The target is an ABM domain-containing protein from Agaricales.

Target sequence: MGGFEDVPAQTKSGRVITVATLKINPGKEAYFEELITTTKNHALSDKEPGTFTYRTTRVLDKNGKPTGEYIIFEEYAGKAGFQEHAAQPPLQAIMAEKDVIASINLEFADEF

Starting nanobody binder, numbered sequentially along the chain: EVQLVESGGGLVQAGGSLRLSCVASGITIGSAFLAWYRQPPGNERDWVATILDDATHYADSVKGRFTVSRDNAKNTLYLQMNSLEPEDTATYYCWDFNRMIWGQGTLVTVSS

Predicted complex (target, then binder):
């Protein structure tokens, strides 16, 4: 299970792709979606020049129904871009919320 | 069992200084993604400062006055607070992002 400290120092592309998988506590999904949308808008703004991609997605079952799990696809200007994003107020606010996020897993990747 | 225990809070006059400590057990904090938060009386928890590896970030309200650091030999996270103002009055918590655990908090009261 990957976490924030596993961010790679370098990649061949010069960018760090992050795939964040989040499980949200039952009944908190709408609130989480509100919070992560604020984070997405901030991440894609001029305030975060080191964030190139921030796509918020709902995981679906075979019938196309949301499962309560989310995948966030992210792309940063190297380790420094990732670290700057992690420190931004909207993300910090989500992480401080009690009883919203049940678990987080981060995978780091390099595009080929 | 993973625990974070804060200490060093107390009553201090405006303009004074305090150093808070957060001692970790059950984990090694050397490269952990850690933060200080504070909860003013009657308010929500607010982000104060973050450390990941050697990268540090601060809320605008504390920049230049507060410094976050860690001592790996003592498995301890620190918050040096200088030029304290009455608005800094709060219970201060340390937070581990990957494990999603809080400490119990330490109260700082800044008198005018």
């Amino acid at each position: 299970m990957g976490g924030f400290e596993d961010v790679p120092a370098q990649t061949k592309s010069g960018r760090v792709i992050t795939v964040a998988t989040l499980k949200i506590n039952p009944g908190k999904e709408a609130y989480f979606e509100e919070l992560i949308t604020t984070t997405k808008n901030h991440a894609l703004s001029d305030k975060e020049p080191g964030t190139f991609t921030y796509r918020t997605t709902r995981v679906l079952d075979k019938n196309g129904k949301p499962t309560g799990e989310y995948i966030i696809f992210e792309e940063y200007a190297g380790k420094a871009g990732f670290q700057e994003h992690a420190a931004q107020p909207p993300l910090q606010a989500i992480m401080a919320e009690k009883d919203v996020i049940a678990s987080i897993n981060l995978e780091f990747a390099d595009e080929f | 069992e993973v625990q974070l225990v804060e200490s060093g809070g107390g009553l201090v006059q405006a303009g004074g200084s305090l150093r808070l400590s957060c001692v970790a057990s059950g984990i090694t904090i050397g490269s952990a993604f850690l933060a200080w938060y504070r909860q003013p009386p009657g308010n929500e928890r607010d982000w104060v400062a973050t450390i990941l590896d050697d990268a540090t970030h601060y809320a605008d309200s504390v920049k230049g006055r507060f410094t976050v650091s860690r001592d790996n030999a003592k498995n301890t996270l620190y918050l040096q607070m200088n030029s304290l103002e009455p608005e800094d009055t709060a219970t201060y918590y340390c937070w581990d992002f990957n494990r999603m655990i809080w400490g119990q908090g330490t109260l700082v009261t800044v008198s005018s």

Every structure here, and every gain, loss or tie in binding, is a computational estimate rather than a measurement.

## Mutant 1: positions 32, 57 and 97

Changing A to M at position 32, H to R at 57 and F to Y at 97 gives a binder predicted to engage the target far less strongly than the starting baseline. Originally, A32 in CDR1 grazes target E5, H57 in CDR2 rests on target A87, and F97 in CDR3 lies against target Q92 and M95. The mutant has no reliable placement, and no single change can be blamed.

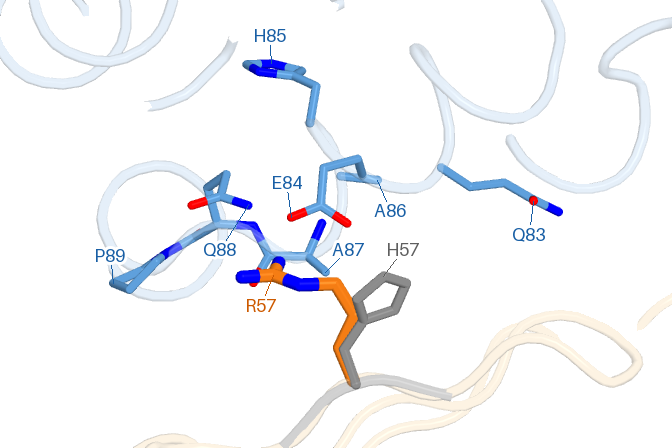
H to R at 57, overlaid on the baseline pose near target E84 and A87, with the old side chain gray, the new one orange and target residues blue. Only one of the repeated predictions is pictured each time, with dashes for its possible hydrogen bonds; only those that persist from model to model count as bonds in the text.

## Mutant 2: position 98

With N to R at position 98, the binder is expected to bind less avidly. In CDR3, N98 touches target G3 and hydrogen bonds to target E5 and the backbone of F4. Arginine might seem a natural partner for E5, but the model finds no convincing arrangement, perhaps because the site suits a short amide.

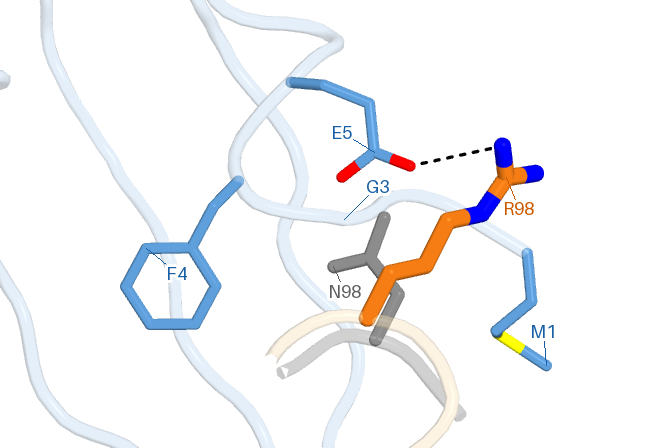
N to R at 98, beside target G3, F4 and E5.

## Mutant 3: positions 31, 33 and 95

The predicted effect of S to Q at position 31, F to H at 33 and W to F at 95 is weaker binding. In the baseline, S31 and W95 only brush target E5 and M95, respectively, while F33 in CDR1 sits against target F4 and A86. A polar histidine may suit that greasy patch poorly, but the mutant's placement is uncertain and the three effects cannot be separated.

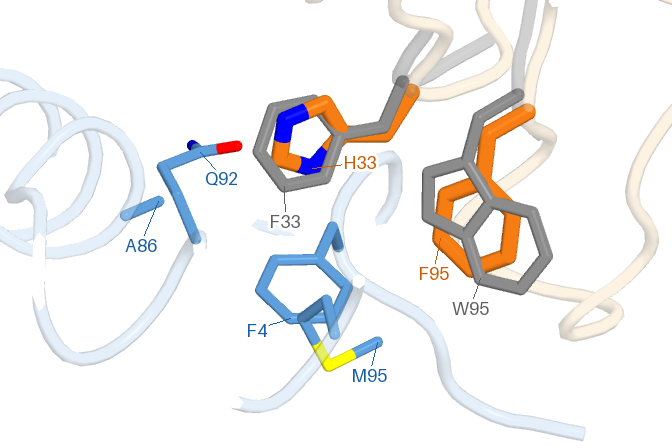
F to H at 33 and W to F at 95, with target F4, A86, Q92 and M95.

## Mutant 4: position 98

Computed affinity after N to M at position 98 stands below the baseline's. Methionine cannot reproduce the amide's hydrogen bonds, and again no dependable pose emerges. Charged and nonpolar replacements both fall short, suggesting that asparagine's size and bonding pattern matter.

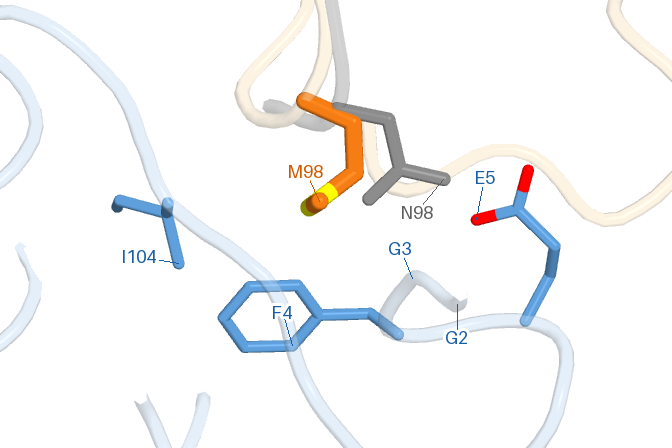
N to M at 98, near target G3, F4, E5 and I104.

## Mutant 5: position 97

The mutant with F to V at position 97 gains predicted affinity and becomes the baseline. Valine keeps the contact with target M95 but gives up Q92. Elsewhere, the backbone of binder F33 hydrogen bonds to target E5, and binder W95 reaches target A96.

There are costs: binder N98 loses its hydrogen bond to E5, binder M100 leaves target I101, and binder D96 approaches the similarly charged E5. The smaller side chain may let the interface settle more comfortably overall.

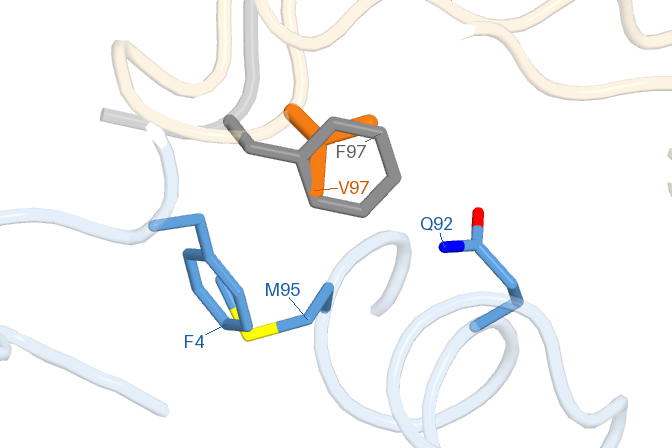
F to V at 97, with target F4, Q92 and M95.

## Mutant 6: position 57

With H to K at position 57, the binder is modelled to engage the target far less strongly than the baseline. H57 now lies against target E84 and A87 and hydrogen bonds to E84. Lysine yields no trustworthy pose despite that nearby acid. As arginine also features in a much weaker mutant, this helix surface may prefer a flat ring to a flexible positive chain.

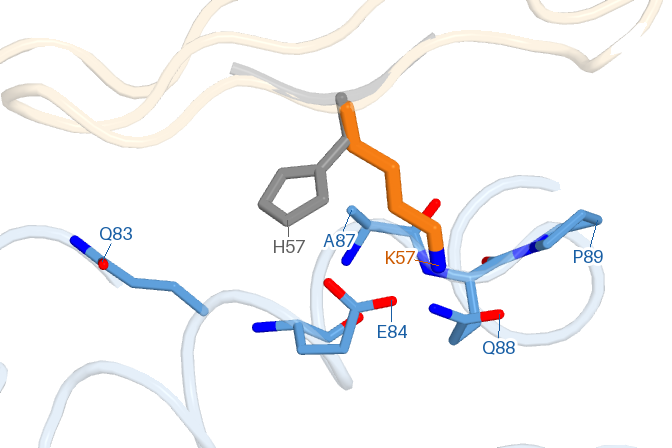
H to K at 57, overlaid on the baseline pose near target E84 and A87.

## Mutant 7: position 52

With L to W at position 52, the binder is expected to bind more avidly, and the change is kept. In CDR2, L52 touches target E5 and Q83, with a backbone hydrogen bond to Q83. Tryptophan instead spans target F4, V7, F82 and Q83, while binder N98 gains contact with E5. The large ring probably buries hydrophobic surface that leucine cannot reach.

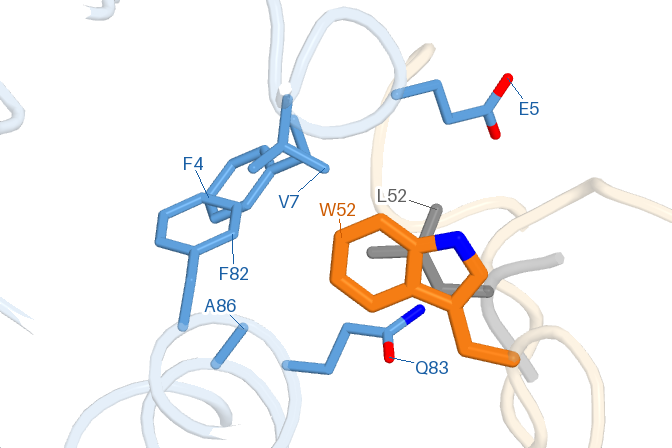
L to W at 52, among target F4, V7, F82 and Q83.

## Mutant 8: position 98

What N to Y at position 98 does to predicted binding is weaken it sharply. N98 hydrogen bonds to the backbone of target F4 and touches E5. Tyrosine bonds instead to the backbones of target G2 and I104 and contacts G3, F4 and I104.

Binder W52 and M100 also gain contacts, but binder F33 loses its backbone bond to target E5. More contacts need not mean a better fit: this larger residue may disturb the arrangement around F4 and E5.

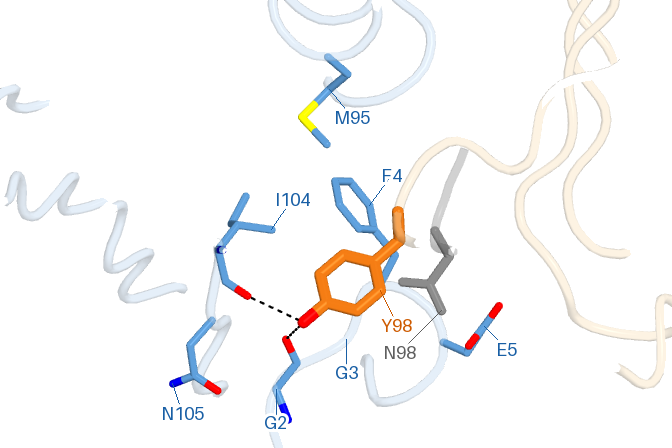
N to Y at 98, with target G2, G3, F4, E5 and I104.

## Mutant 9: position 33

Modelled affinity after F to L at position 33 falls below the baseline's. F33 contacts target F4 and A86 and bonds through its backbone to E5, whereas leucine retains only F4. Binder W52 picks up A86 and binder M100 shifts from target M95 to I101, but binder W47 and N98 lose target P89 and E5, respectively. Hydrophobicity alone seems insufficient without the ring's shape.

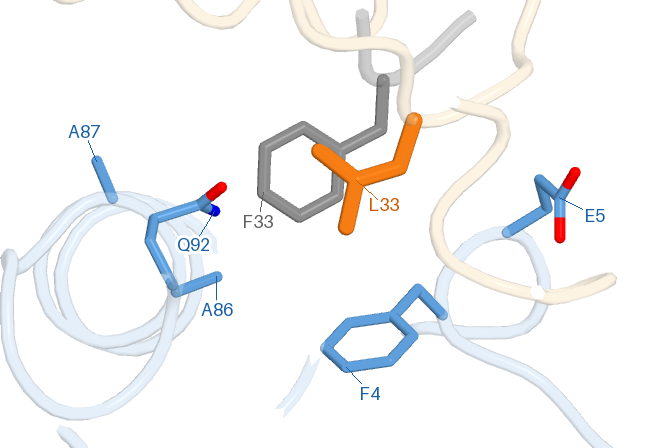
F to L at 33, near target F4, E5 and A86.

## Mutant 10: position 57

The mutant with H to W at position 57 gains computed affinity and takes over as the baseline. Tryptophan preserves the contacts with target E84 and A87, including the hydrogen bond to E84, and adds Q83. Like histidine, it offers a flat ring with an NH donor, and its broader face plausibly covers more of the helix.

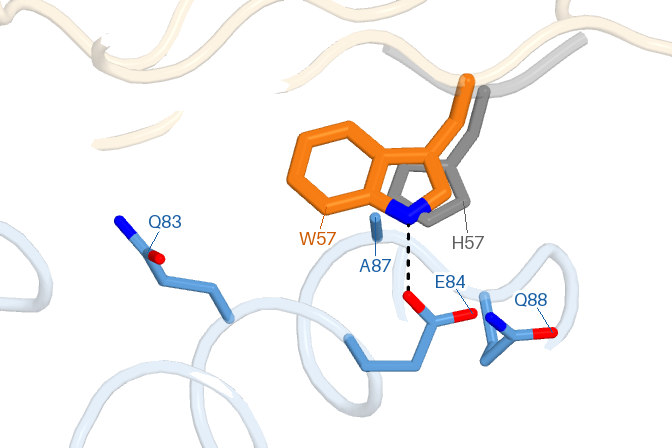
H to W at 57, against target Q83, E84 and A87.

## Mutant 11: position 52

Reverting W to L at position 52 gives a binder predicted to engage the target far less strongly than the baseline. Leucine keeps target Q83 but loses F4, V7 and F82, and a new contact between binder N98 and F4 does not compensate. The reversal supports the value of covering this hydrophobic cluster, even with W57 in the binder.

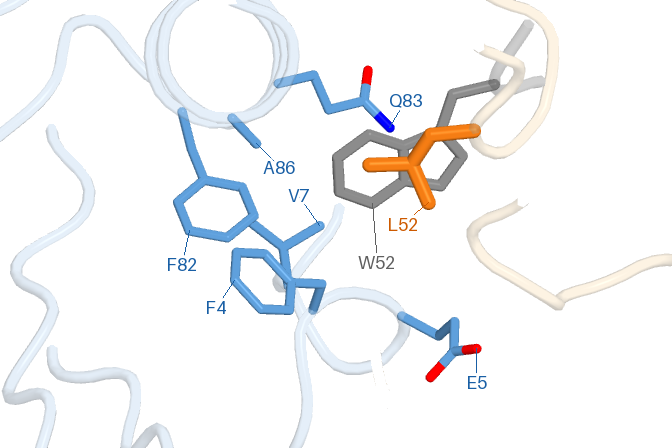
W to L at 52, with target F4, V7, F82 and Q83.

## Mutant 12: position 33

With F to V at position 33, the binder is expected to bind much less avidly. Phenylalanine contacts target F4, E5 and A86, but valine only skims F4 and E5, and the backbone hydrogen bond disappears. Binder N98 gains F4 and binder D96 moves away from E5, yet valine appears too short to fill the site.

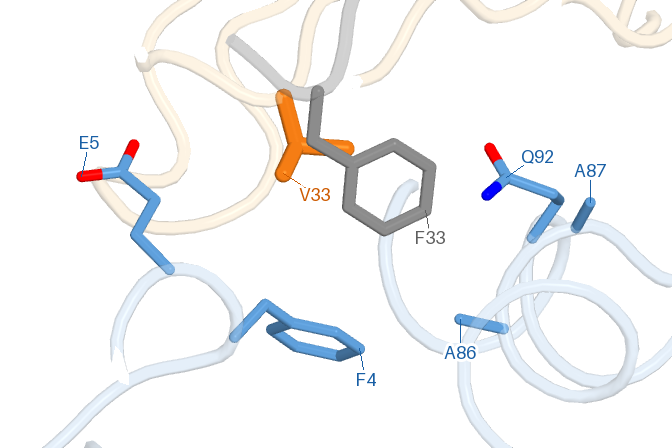
F to V at 33, beside target F4, E5 and A86.

## Mutant 13: position 33

The computed effect of F to D at position 33 is much weaker binding. No credible pose is found. Aspartate removes the ring that covers target F4 and A86 and would put a negative charge near target E5, both likely penalties.

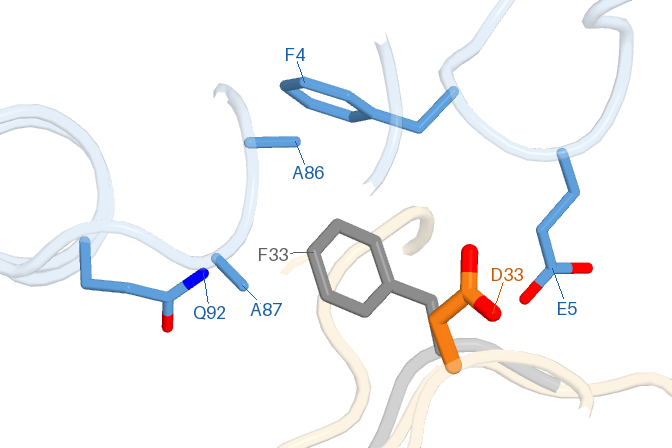
F to D at 33, overlaid on the baseline pose near target F4, E5 and A86.

## Mutant 14: position 95

Predicted affinity after W to T at position 95 stands above the baseline's, so threonine is carried forward. The tryptophan in CDR3 rests on target M95 and A96, while threonine makes no lasting contact. Binder R45, in the framework, newly touches target K98. These contacts do not readily explain the gain, though tryptophan may be too bulky here.

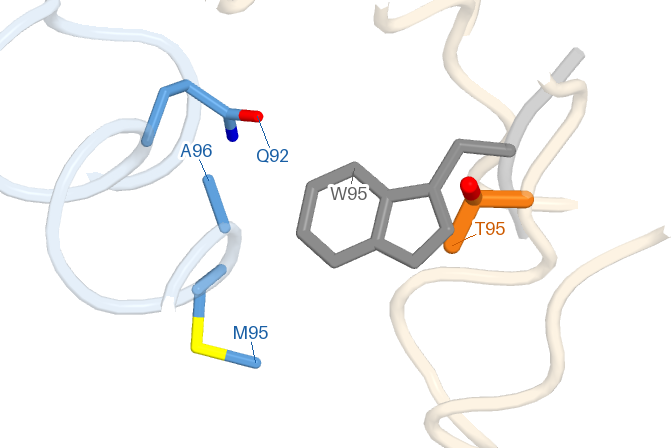
W to T at 95, near target Q92, M95 and A96.

## Mutant 15: positions 32, 96 and 97

The mutant with A to N at position 32, D to R at 96 and V to L at 97 loses a great deal of predicted affinity. In the baseline, A32 grazes target E5, D96 sits near that same acid, and V97 touches target M95. Reversing the charge at 96 looks attractive, but this combination cannot be placed with confidence and says little about any one change.

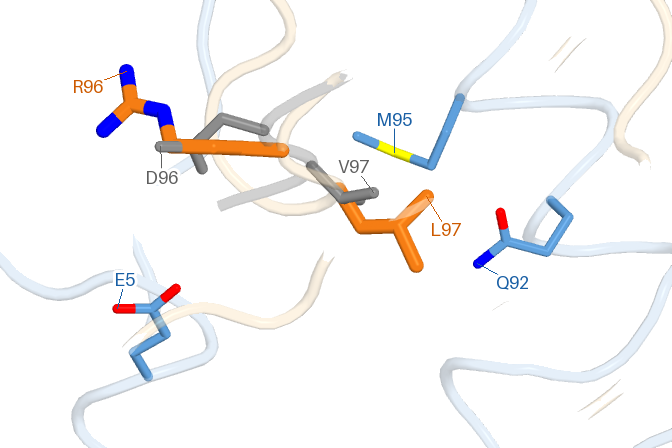
D to R at 96 and V to L at 97, overlaid on the baseline pose near target E5, Q92 and M95.

## Mutant 16: position 100

With M to R at position 100, the binder is modelled to engage the target about as strongly as the baseline, which stays in place. Arginine in CDR3 keeps methionine's contact with target M95, reaches I101 and hydrogen bonds to its backbone. The cost of partly burying a charge may offset these additions.

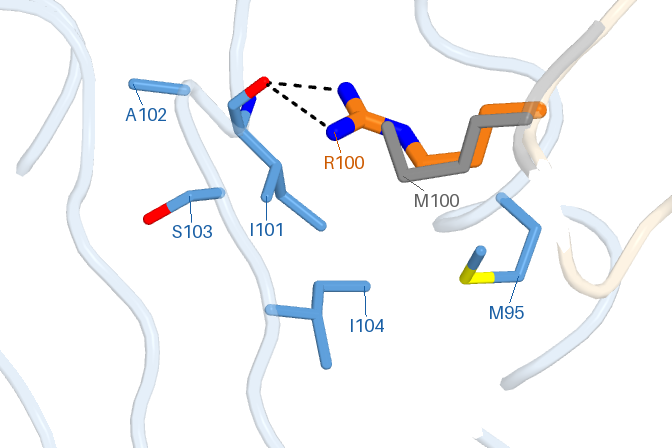
M to R at 100, with target M95 and I101.

## Mutant 17: position 28

With T to N at position 28, the binder is expected to bind much as before, and the change is not kept. Neither residue at this CDR1 position makes persistent contact with the target, consistent with a neutral swap.

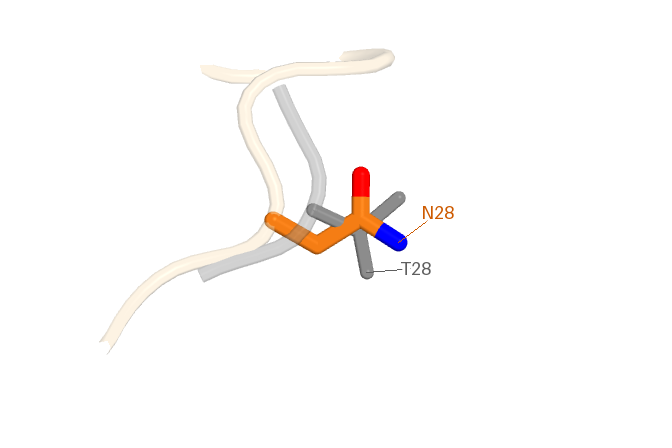
T to N at 28, with no target residue close enough to draw.

## Mutant 18: positions 29, 95 and 100

Together, I to V at position 29, T to F at 95 and M to R at 100 strengthen predicted binding, and all three enter the baseline. Position 29 stays clear of the target. F95 restores contact with target M95 and A96, and R100 again reaches I101 and its backbone. Binder V97 gains target Q92, while binder R45 leaves target K98 and binder N98 loses a hydrogen bond to the backbone of target E5.

Phenylalanine may offer tryptophan's contacts with less crowding. However, only the change at 100 has been tested alone, with a neutral result, so none can take individual credit.

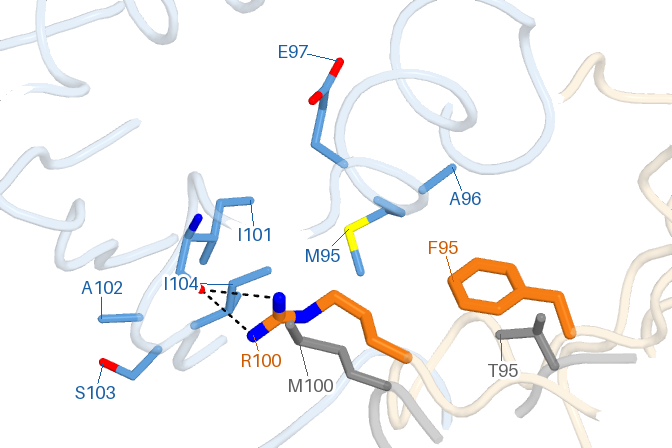
T to F at 95 and M to R at 100, with target M95, A96 and I101.

## Mutant 19: position 31

Computed affinity after S to A at position 31 is roughly level with the baseline's, so serine stays. Both residues only brush target E5, and binder W52 loses its contact with E5 at no evident cost. The serine hydroxyl seems to contribute little.

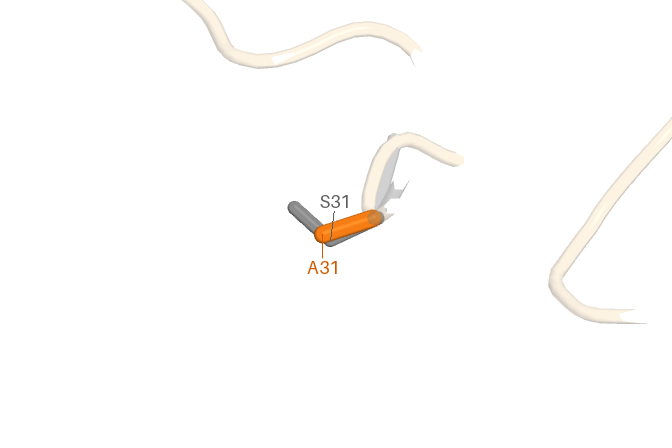
S to A at 31, with no target residue close enough to draw.

## What the target wants

The best design is mutant 18, predicted to bind far better than the start, with a confidently modelled interface. It carries the changes V29, W52, W57, F95, V97 and R100.

Final sequence: EVQLVESGGGLVQAGGSLRLSCVASGITVGSAFLAWYRQPPGNERDWVATIWDDATWYADSVKGRFTVSRDNAKNTLYLQMNSLEPEDTATYYCFDVNRRIWGQGTLVTVSS

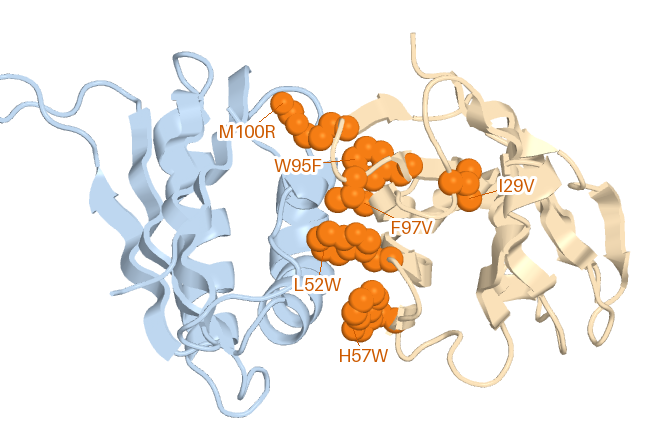
The whole final complex, with the target pale blue, the binder pale orange and side chains that differ from the start as orange spheres.

The predictions favor aromatic side chains at three binder positions: F33 against target F4 and A86, W52 across target F4, V7 and F82, and W57 along target Q83, E84 and A87. In CDR3 they favor a compact valine at 97 against target M95, and asparagine at 98 bonding to the backbone of target F4. Position 95 is less settled: threonine outperforms tryptophan, and phenylalanine appears in both a weaker combination and the best one.

Other modelled contacts are never tested directly. Binder framework residues Y37, W47 and W102 together cover target P89, Q92 and A96, while binder D53 and R99 form salt bridges with target K79 and E5, respectively. Binder positions 28, 31 and 100 tolerate the single changes tried.

The predictions argue against smaller or acidic residues at binder position 33, leucine at 52, lysine at 57 and longer side chains at 98. Near the target's acids, a well-fitting shape appears to count for more than an added positive charge.